The target is the MAGE domain-containing protein of Volvox carteri f. nagariensis.

Target sequence: MAAKVLKGYLFEAVMHAALATGGKFDVLPLDPKTLERGKEEKLDIPECKQYNIFTDNEVHGMMSTKMDTYLRPKSSNFPVIDALMVLAMYLFQMTVSAMKEINADDLEDVFKRLGISAPGQEGRQPSLYFVVDPSIYNKFKVRAGTKKRKACEEREAAWPPDPKKHERSANTRLYILRGCSSCSPGGSTG

Starting minibinder sequence: MERAEEIRRRLEKLSIEELEKLFFKLFGEKGFSPEEIRKALNALSNSPFARYDIISIMIKILQA

Computed backbone of the complex, before any changes:
């Protein structure tokens, strides 16, 4: 196994630990239409009270919890996200890549799998965090994917969401989150 | 796969000390420094997912 692939697995596992523990994280908001970076902010994540690894059949019951709960899909093929925090409605995708594509249909399907209602329900606006290795944080890019409609005749952008078709995705805040180095367990405060 | 499940069952019987020793051995063979390995284990061991992730990563190495 190549060392780079293994570092990716370690990064993801370290970030599950770090996010579930909580603390302060640096984030960059992304413009929901252009995906351009905004001004850096701080995100304060409370420590989660419960932790579960779910299958698709189990997740709906877990979404009604009254506790700060960190959920991870059991399947390595679950789309778009690697984890979520139920009460905060924070969704996380970990990556060691310098670029990721986003697709409104895929994100909308994730929301439907999770049982998340369209906007207008009680005040839970979702946020999607692209959790990245600190070495690429300042250069990491999110861009619209593409999708085929017909042979090569009609290729269209997969982002931004259409508010009528992708109600939940259109209501989602997007961010880049600076991850933890596996060599820096947060000893640099200040 | 059945091979992965057999490996998981065997690893699940080990103590945390035995798992950490094996983790050091496997990652050392892949070229990671002891300092890198120690920091990774420290971060993972403070997790509610500690045993699950340590075992899952080792299965990936052992199957490779």
């Amino acid at each position: 196994m190549a060392a780079k692939v293994l570092k990716g697995y370690l990064f993801e596992a370290v970030m599950h630990a770090a996010l579930a523990t909580g603390g302060k994280f640096d984030v960059l908001p992304l413009d929901p239409k252009t995906l351009e970076r905004g001004k850096e902010e701080k995100l304060d994540i409370p420590e989660c009270k419960q932790y579960n690894i779910f299958t698709d059949n189990e997740v709906h019951g877990m979404m009604s919890t009254k506790m700060d709960t960190y959920l991870r899909p059991k399947s390595s093929n679950f789309p778009v996200i690697d984890a979520l925090m139920v009460l905060a409605m924070y969704l996380f995708q970990m990556t060691v890549s310098a670029m990721k594509e986003i697709n409104a249909d895929d994100l909308e399907d994730v929301f439907k799998r999770l049982g998340i209602s369209a906007p207008g329900q009680e005040g839970r606006q979702p946020s999607l965090y692209f959790v990245v290795d600190p070495s690429i944080y300042n250069k990491f890019k999110v861009r619209a994917g593409t999708k085929k409609r017909k042979a090569c005749e009609e290729r269209e952008a997969a982002w931004p969401p259409d508010p009528k078709k992708h109600e939940r995705s259109a209501n989602t805040r997007l961010y880049i989150l600076r991850g933890c180095s596996s060599c820096s367990p947060g000893g640099s405060t200040g | 796969m059945e091979r992965a499940e057999e490996i998981r069952r065997r690893l699940e019987k080990l103590s945390i000390e035995e798992l950490e020793k094996l983790f050091f051995k496997l990652f050392g063979e892949k070229g990671f420094s002891p300092e890198e390995i120690r920091k990774a284990l420290n971060a993972l061991s403070n997790s509610p997912f500690a045993r699950y992730d340590i075992i899952s990563i080792m299965i990936k190495i052992l199957q490779a």

All structures and outcomes here come from computer prediction and have not been tested by experiment.

Round 1. True or false: Glu36Lys/Lys60Phe would boost the starting binder's predicted affinity.

Prediction: False; affinity falls sharply. In the binder's third helix, position 36 loses its faint contact with target Cys183. In the fourth, Phe60 keeps target Tyr9 and adds Val5, but binder Leu44 and Ala64 lose target Val14 and Met1. Neither mutation can be blamed separately. The starting design remains the parent, the best so far, on which each round builds.

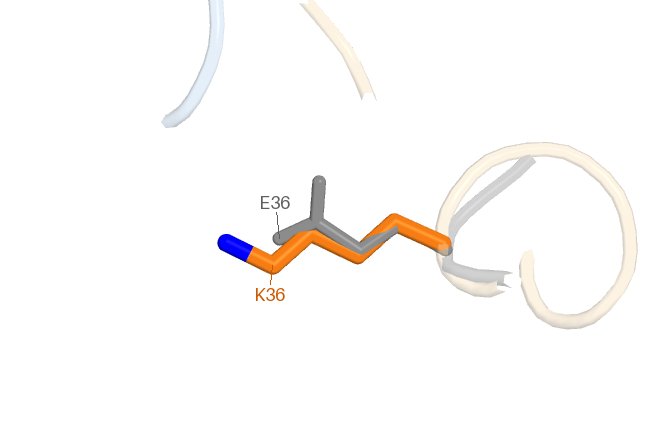
Glu36Lys with the old binder overlaid on the new pose, old side chain gray and new orange; target residues, blue in close-ups, are too distant to appear. The close-ups each come from a single predicted structure, whose polar contacts are dashed; the text goes by what most predictions agree on, which may be fewer bonds.

Round 2. Classify the modelled effect of Lys60Tyr on affinity: enhancing, neutral or detrimental?

Prediction: Detrimental, so the parent stays. Lysine touches only target Tyr9, while the broad tyrosine ring also covers Val5 and Leu6. However, binder Leu44 slips off target Val14, which may outweigh that gain in this parent.

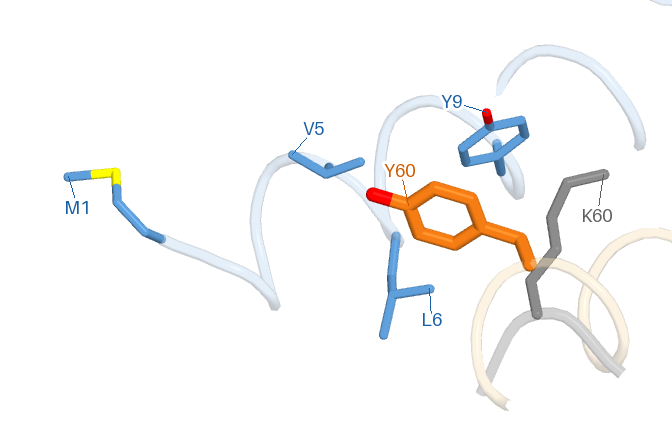
Lys60Tyr with target Val5, Leu6 and Tyr9.

Round 3. Do the predictions make Phe32Arg/Ser47His worth synthesizing for tighter binding?

Prediction: No, it probably binds far worse, and no reliable complex emerges. Both positions lie in binder loops, Phe32 against target Ala3, Leu6 and Lys7, and Ser47 against Ala17. Arginine brings positive charge near target Lys7 and histidine adds bulk, so either could be responsible.

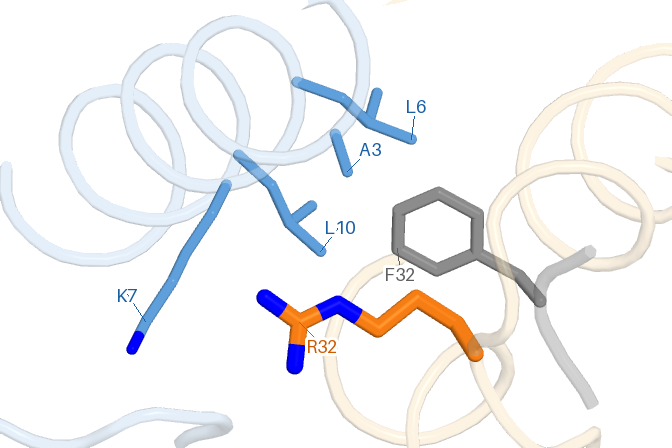
Phe32Arg with target Ala3, Leu6, Lys7 and Leu10.

Round 4. True or false: Asp53Met would outperform the parent in predicted binding.

Prediction: False; it underperforms badly, and its placement becomes uncertain. Asp53, in the binder's fourth helix, touches target Ala13 and forms a salt bridge with Arg72. Uncharged methionine cannot make that bridge, which suggests the charge pair helps anchor the binder.

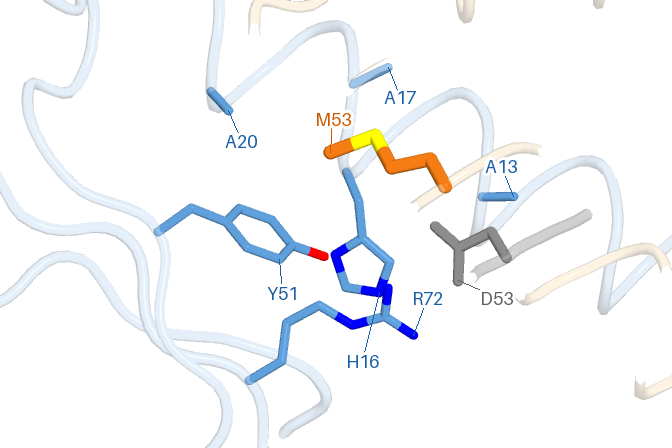
Asp53Met with target Ala13, His16 and Arg72.

Round 5. Tell me whether Asn46Asp/Pro48Gly/Lys60Glu affects modelled binding.

Prediction: It seems to: binding weakens greatly, with no dependable docking. In the parent, Asn46 grazes target Thr21, Pro48 rests on Tyr51 and Lys60 on Tyr9. Glycine may loosen the loop that proline stiffens, but two new negative charges arrive with it, obscuring the cause.

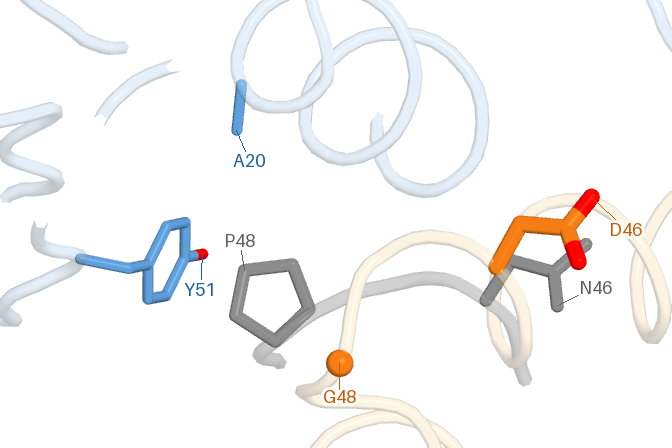
Asn46Asp/Pro48Gly with target Ala20 and Tyr51.

Round 6. May I ask whether Phe27Leu is bad news for predicted binding?

Prediction: No, it is good news, and this variant becomes the parent. In the binder's second helix, phenylalanine touches target Leu6 and Leu10, whereas leucine keeps only Leu10. Binder Ile57 also loses target Tyr9. The contacts do not explain the improvement, though a smaller hydrophobic side chain may fit more comfortably.

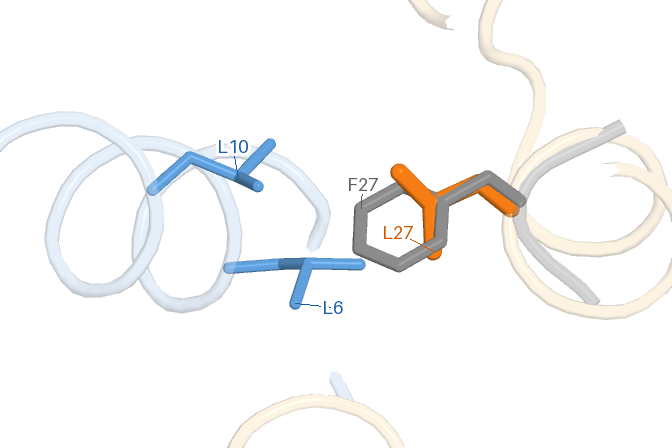
Phe27Leu with target Leu6 and Leu10.

Round 7. True or false: Phe32Asp would raise the computed affinity.

Prediction: False; affinity drops steeply. The parent's ring lies across target Leu6, Lys7 and Leu10, but aspartate reaches only Ala3. The binder shifts, and its Leu27, Lys30 and Ala43 lose their contacts, although its Tyr52 gains target Arg72. A short, charged side chain appears ill suited to this largely hydrophobic patch.

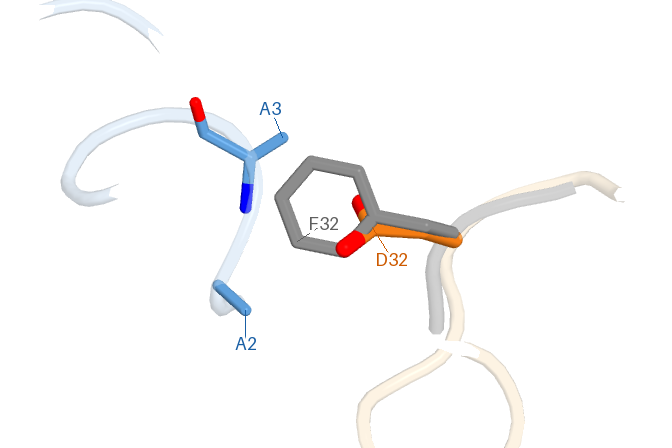
Phe32Asp near target Ala2 and Ala3, with the old binder overlaid on the new pose.

Round 8. Is the predicted effect of Lys30Pro/Ala40Gly enhancing, neutral or detrimental?

Prediction: Strongly detrimental. Pro30 still meets target Leu6, and Gly40 brushes Leu10 as alanine did, without reaching Ser182. Binder Leu27 and Phe32 both lose target Leu10, despite a new salt bridge from binder Glu36 to target Lys7. Proline and glycine both tend to destabilize helices, so the second and third helices may present their side chains less well.

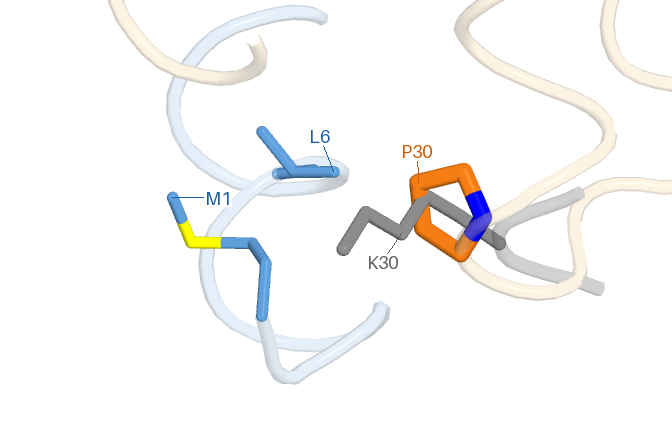
Lys30Pro with target Met1 and Leu6.

Round 9. Going by the modelling, is Lys39Asn/Lys60Tyr worth making for tighter binding?

Prediction: Yes, likely worth it, and it becomes the parent. In the third helix, Lys39 only skims target Ser181 and Ser182, whereas asparagine's amide hydrogen-bonds to the backbone of Cys183 and nestles against Ser184 and Pro185. Tyr60 again covers target Val5, Leu6 and Tyr9, and binder Ala40, Phe49 and Tyr52 gain contacts, though Leu27 loses its own. Since Lys60Tyr hurts in round 2, Asn39 is a plausible source of the gain, but the parent also differs at position 27.

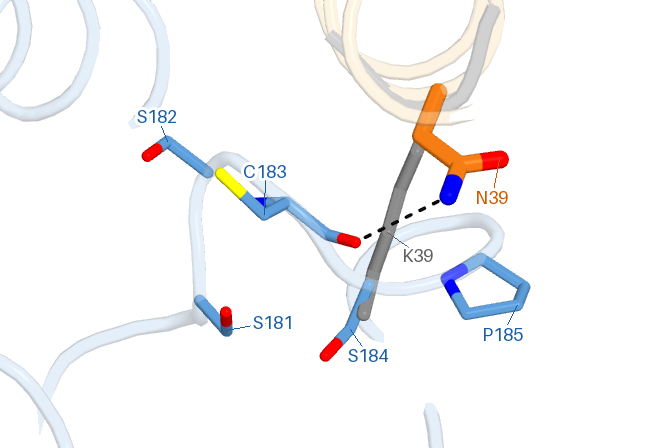
Lys39Asn with the target loop from Ser181 to Pro185.

Round 10. True or false: Ser47Thr/Phe49Gln would beat the parent in modelled binding.

Prediction: False; it falls far behind. Thr47 keeps serine's contact with target Ala17. In the same binder loop, Phe49 spans target His16, Tyr51, Ile53, Tyr70 and Arg72, while glutamine retains only Tyr51. That loss is conspicuous, but threonine's extra methyl group could also be at fault.

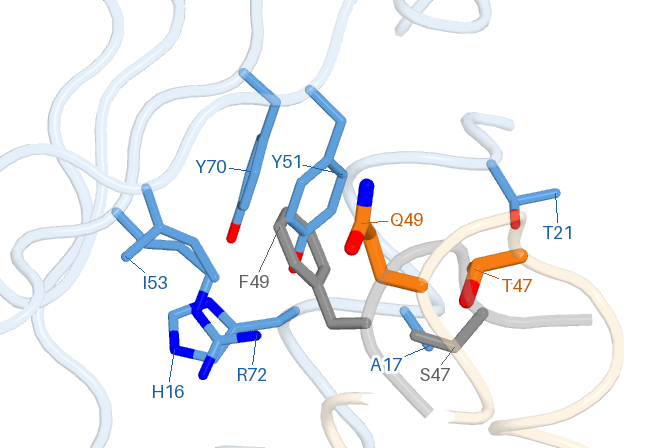
Ser47Thr/Phe49Gln with target Ala17, Tyr51, Ile53, Tyr70 and Arg72.

Round 11. Does Asn39Glu/Leu44Arg/Phe49Tyr affect predicted binding?

Prediction: It seems to: binding is much weaker, and the complex cannot be placed reliably. Glutamate lacks the hydrogen-bond donor that binder Asn39 can offer the target backbone, arginine puts a charge where Leu44 meets target Ala13, and tyrosine adds a hydroxyl to a well-surrounded ring. Any of these might contribute.

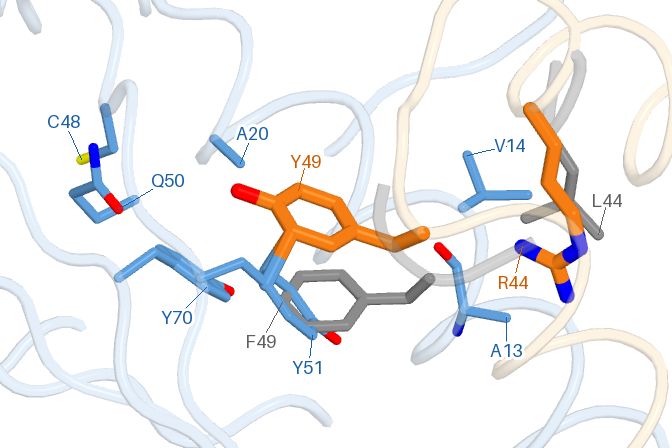
Leu44Arg/Phe49Tyr with target Ala13, Val14, Tyr51 and Tyr70.

Round 12. Would you mind telling me whether Ala43Ile/Phe49Gln is bad news for computed binding?

Prediction: Neither good nor bad, so the parent stays. In the third helix, Ile43 keeps target Val14 and adds Ala18, while binder Leu27 regains target Leu10. Gln49 again touches only target Tyr51. The ring is evidently dispensable here, so either these gains compensate or Thr47 causes much of the decline in round 10.

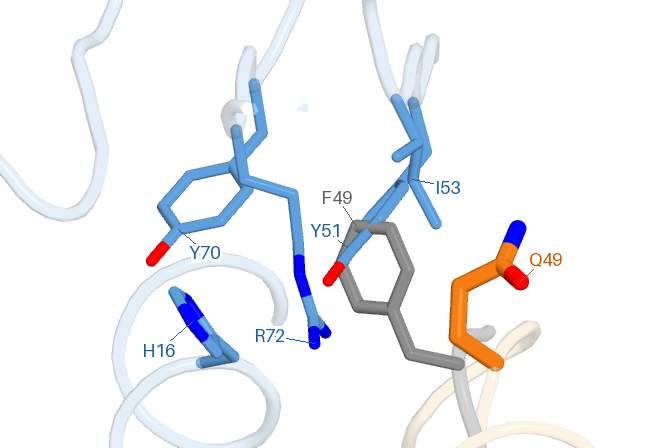
Phe49Gln with target His16, Tyr51, Ile53, Tyr70 and Arg72.

Round 13. True or false: Asn39Gln/Ala40Ser/Ser47Ile would increase modelled affinity.

Prediction: False; affinity plunges, and no trustworthy arrangement is found. Glutamine lengthens the side chain that bonds to target Cys183, serine brings polarity beside target Leu10, and isoleucine may crowd target Ala17. Their effects cannot be separated.

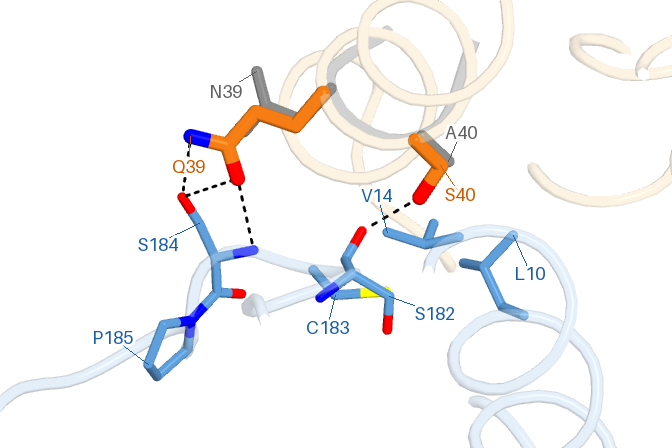
Asn39Gln/Ala40Ser with target Leu10, Val14, Ser182 and Cys183.

Round 14. How would you classify Ala43Ile in predicted affinity: enhancing, neutral or detrimental?

Prediction: Neutral, and it is not kept. Like alanine, isoleucine contacts only target Val14. Binder Leu27 recovers target Leu10, while binder Asn39 and Phe49 lose target Ser184 and His16. The site seems to accept extra hydrophobic bulk without rewarding it.

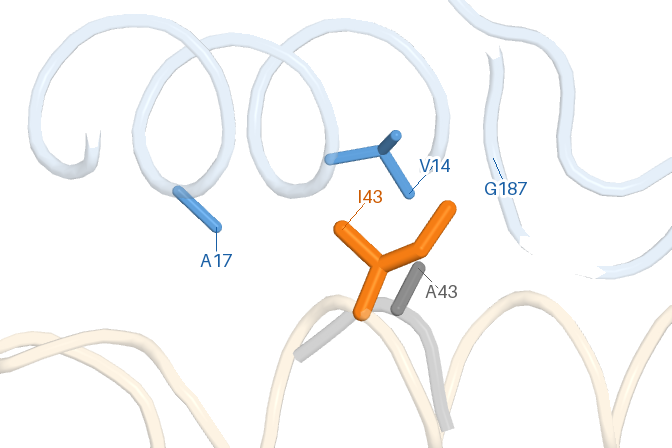
Ala43Ile with target Val14 and Ala17.

Round 15. If I want tighter binding, do the predictions support synthesizing Phe32Leu/Phe49Met/Asp53Asn?

Prediction: No, it probably binds much worse. Leu32 holds target Leu6 and Lys7 but misses Leu10, and Met49 keeps only target Tyr51 and Arg72. Asn53 still touches target Ala13 but reduces the Arg72 salt bridge to a hydrogen bond. These conservative changes may add up, and a new bridge from binder Glu36 to target Lys7 does not rescue them.

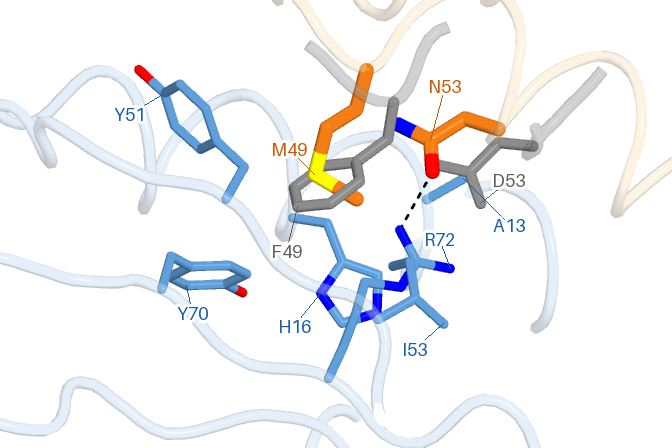
Phe49Met/Asp53Asn with target Ala13, Tyr51, Ile53 and Arg72.

Round 16. True or false: Leu14Met/Ala43Ile/Leu44Ile would outdo the parent in computed binding.

Prediction: True, and it becomes the parent. Binder position 14, in a loop, makes no lasting target contact with either side chain. Ile43 stays on target Val14, while Ile44 extends leucine's contact with Ala13 to Val14. Binder Phe23 and Leu27 gain target Leu10, and binder Asn39 hydrogen-bonds to the backbone of target Ser182. Ala43Ile alone is neutral, so a better fit at position 44 is an appealing explanation, though it is not isolated.

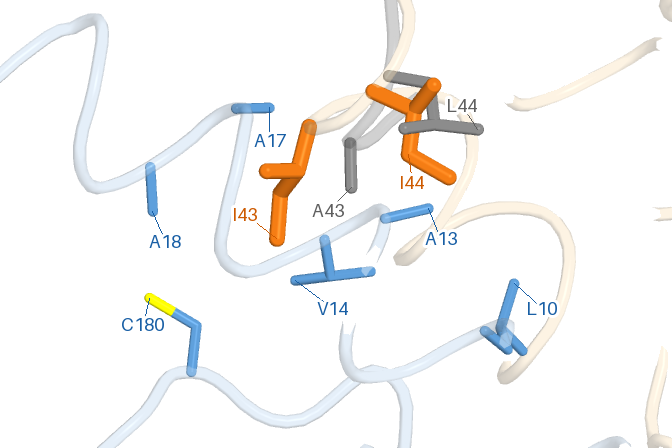
Ala43Ile/Leu44Ile with target Leu10, Ala13, Val14 and Ala17.

Round 17. Tell me whether Glu20Gln/Ser47Thr/Ile61Val changes modelled binding.

Prediction: It seems to: binding weakens markedly. Position 20, in the second helix, stays off the target, Thr47 still meets target Ala17, and Val61, in the fourth helix, still meets Leu6. The contacts leave this unexplained, though Thr47 also appears in the decline of round 10.

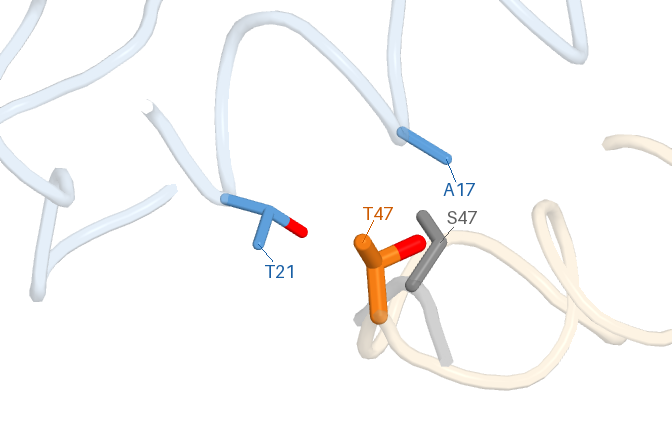
Ser47Thr with target Ala17 and Thr21.

Round 18. May I ask whether Phe23Pro/Ser47Gly/Ile57Val spells trouble for predicted binding?

Prediction: Yes, serious trouble. Pro23 gives up target Leu10 and may distort the second helix, while Gly47 scarcely reaches target Ala17. Val57 loses target Tyr9 and only grazes Leu10, and binder Leu27 moves from target Leu10 to Leu6. Together, the mutations seem to uncover much of target Leu10.

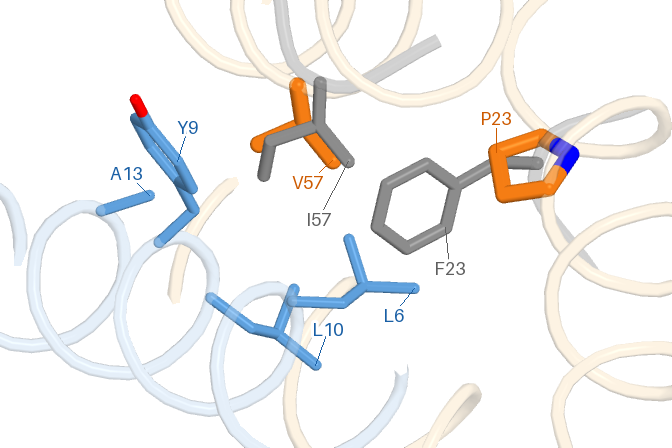
Phe23Pro/Ile57Val with target Leu6, Tyr9, Leu10 and Ala13.

The best design comes from round 16 and carries Leu14Met/Phe27Leu/Lys39Asn/Ala43Ile/Leu44Ile/Lys60Tyr. It is predicted to bind far better than the start, with a confidently modelled interface.

Final sequence: MERAEEIRRRLEKMSIEELEKLFFKLLGEKGFSPEEIRNALNIISNSPFARYDIISIMIYILQA

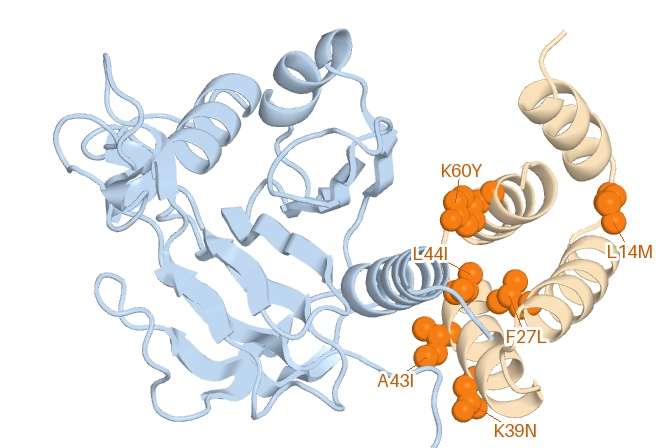
The final complex, target pale blue and binder pale orange, with side chains that differ from the start as orange spheres.

The predictions favor hydrophobic coverage of the target's helical surface at Leu6, Tyr9, Leu10, Ala13 and Val14. Binder Phe23, Leu27, Phe32, Ala40 and Ile57 surround target Leu10, binder Ile43 and Ile44 cover target Val14, and binder Tyr60 and Ile61 meet target Leu6. More bulk is not reliably better: leucine beats phenylalanine at 27, isoleucine alone adds nothing at 43, and tyrosine at 60 features in a gain only alongside Leu27 and Asn39.

Among polar contacts, they favor binder Asp53 paired with target Arg72, and a short amide at binder position 39 for the target backbone around Ser182 and Cys183. Binder Phe49 lies broadly against target Tyr51, Ile53, Tyr70 and Arg72, although glutamine is tolerated there alongside Ile43. Serine is the safest choice at binder position 47, since every replacement accompanies a large predicted loss, albeit never alone.

The clearest things to avoid are a charge in place of binder Phe32 and loss of the charge on binder Asp53. On evidence from combined mutations only, the predictions also disfavor charge at binder position 44, proline or glycine in the contacting helices, and trimming the side chains around target Leu10.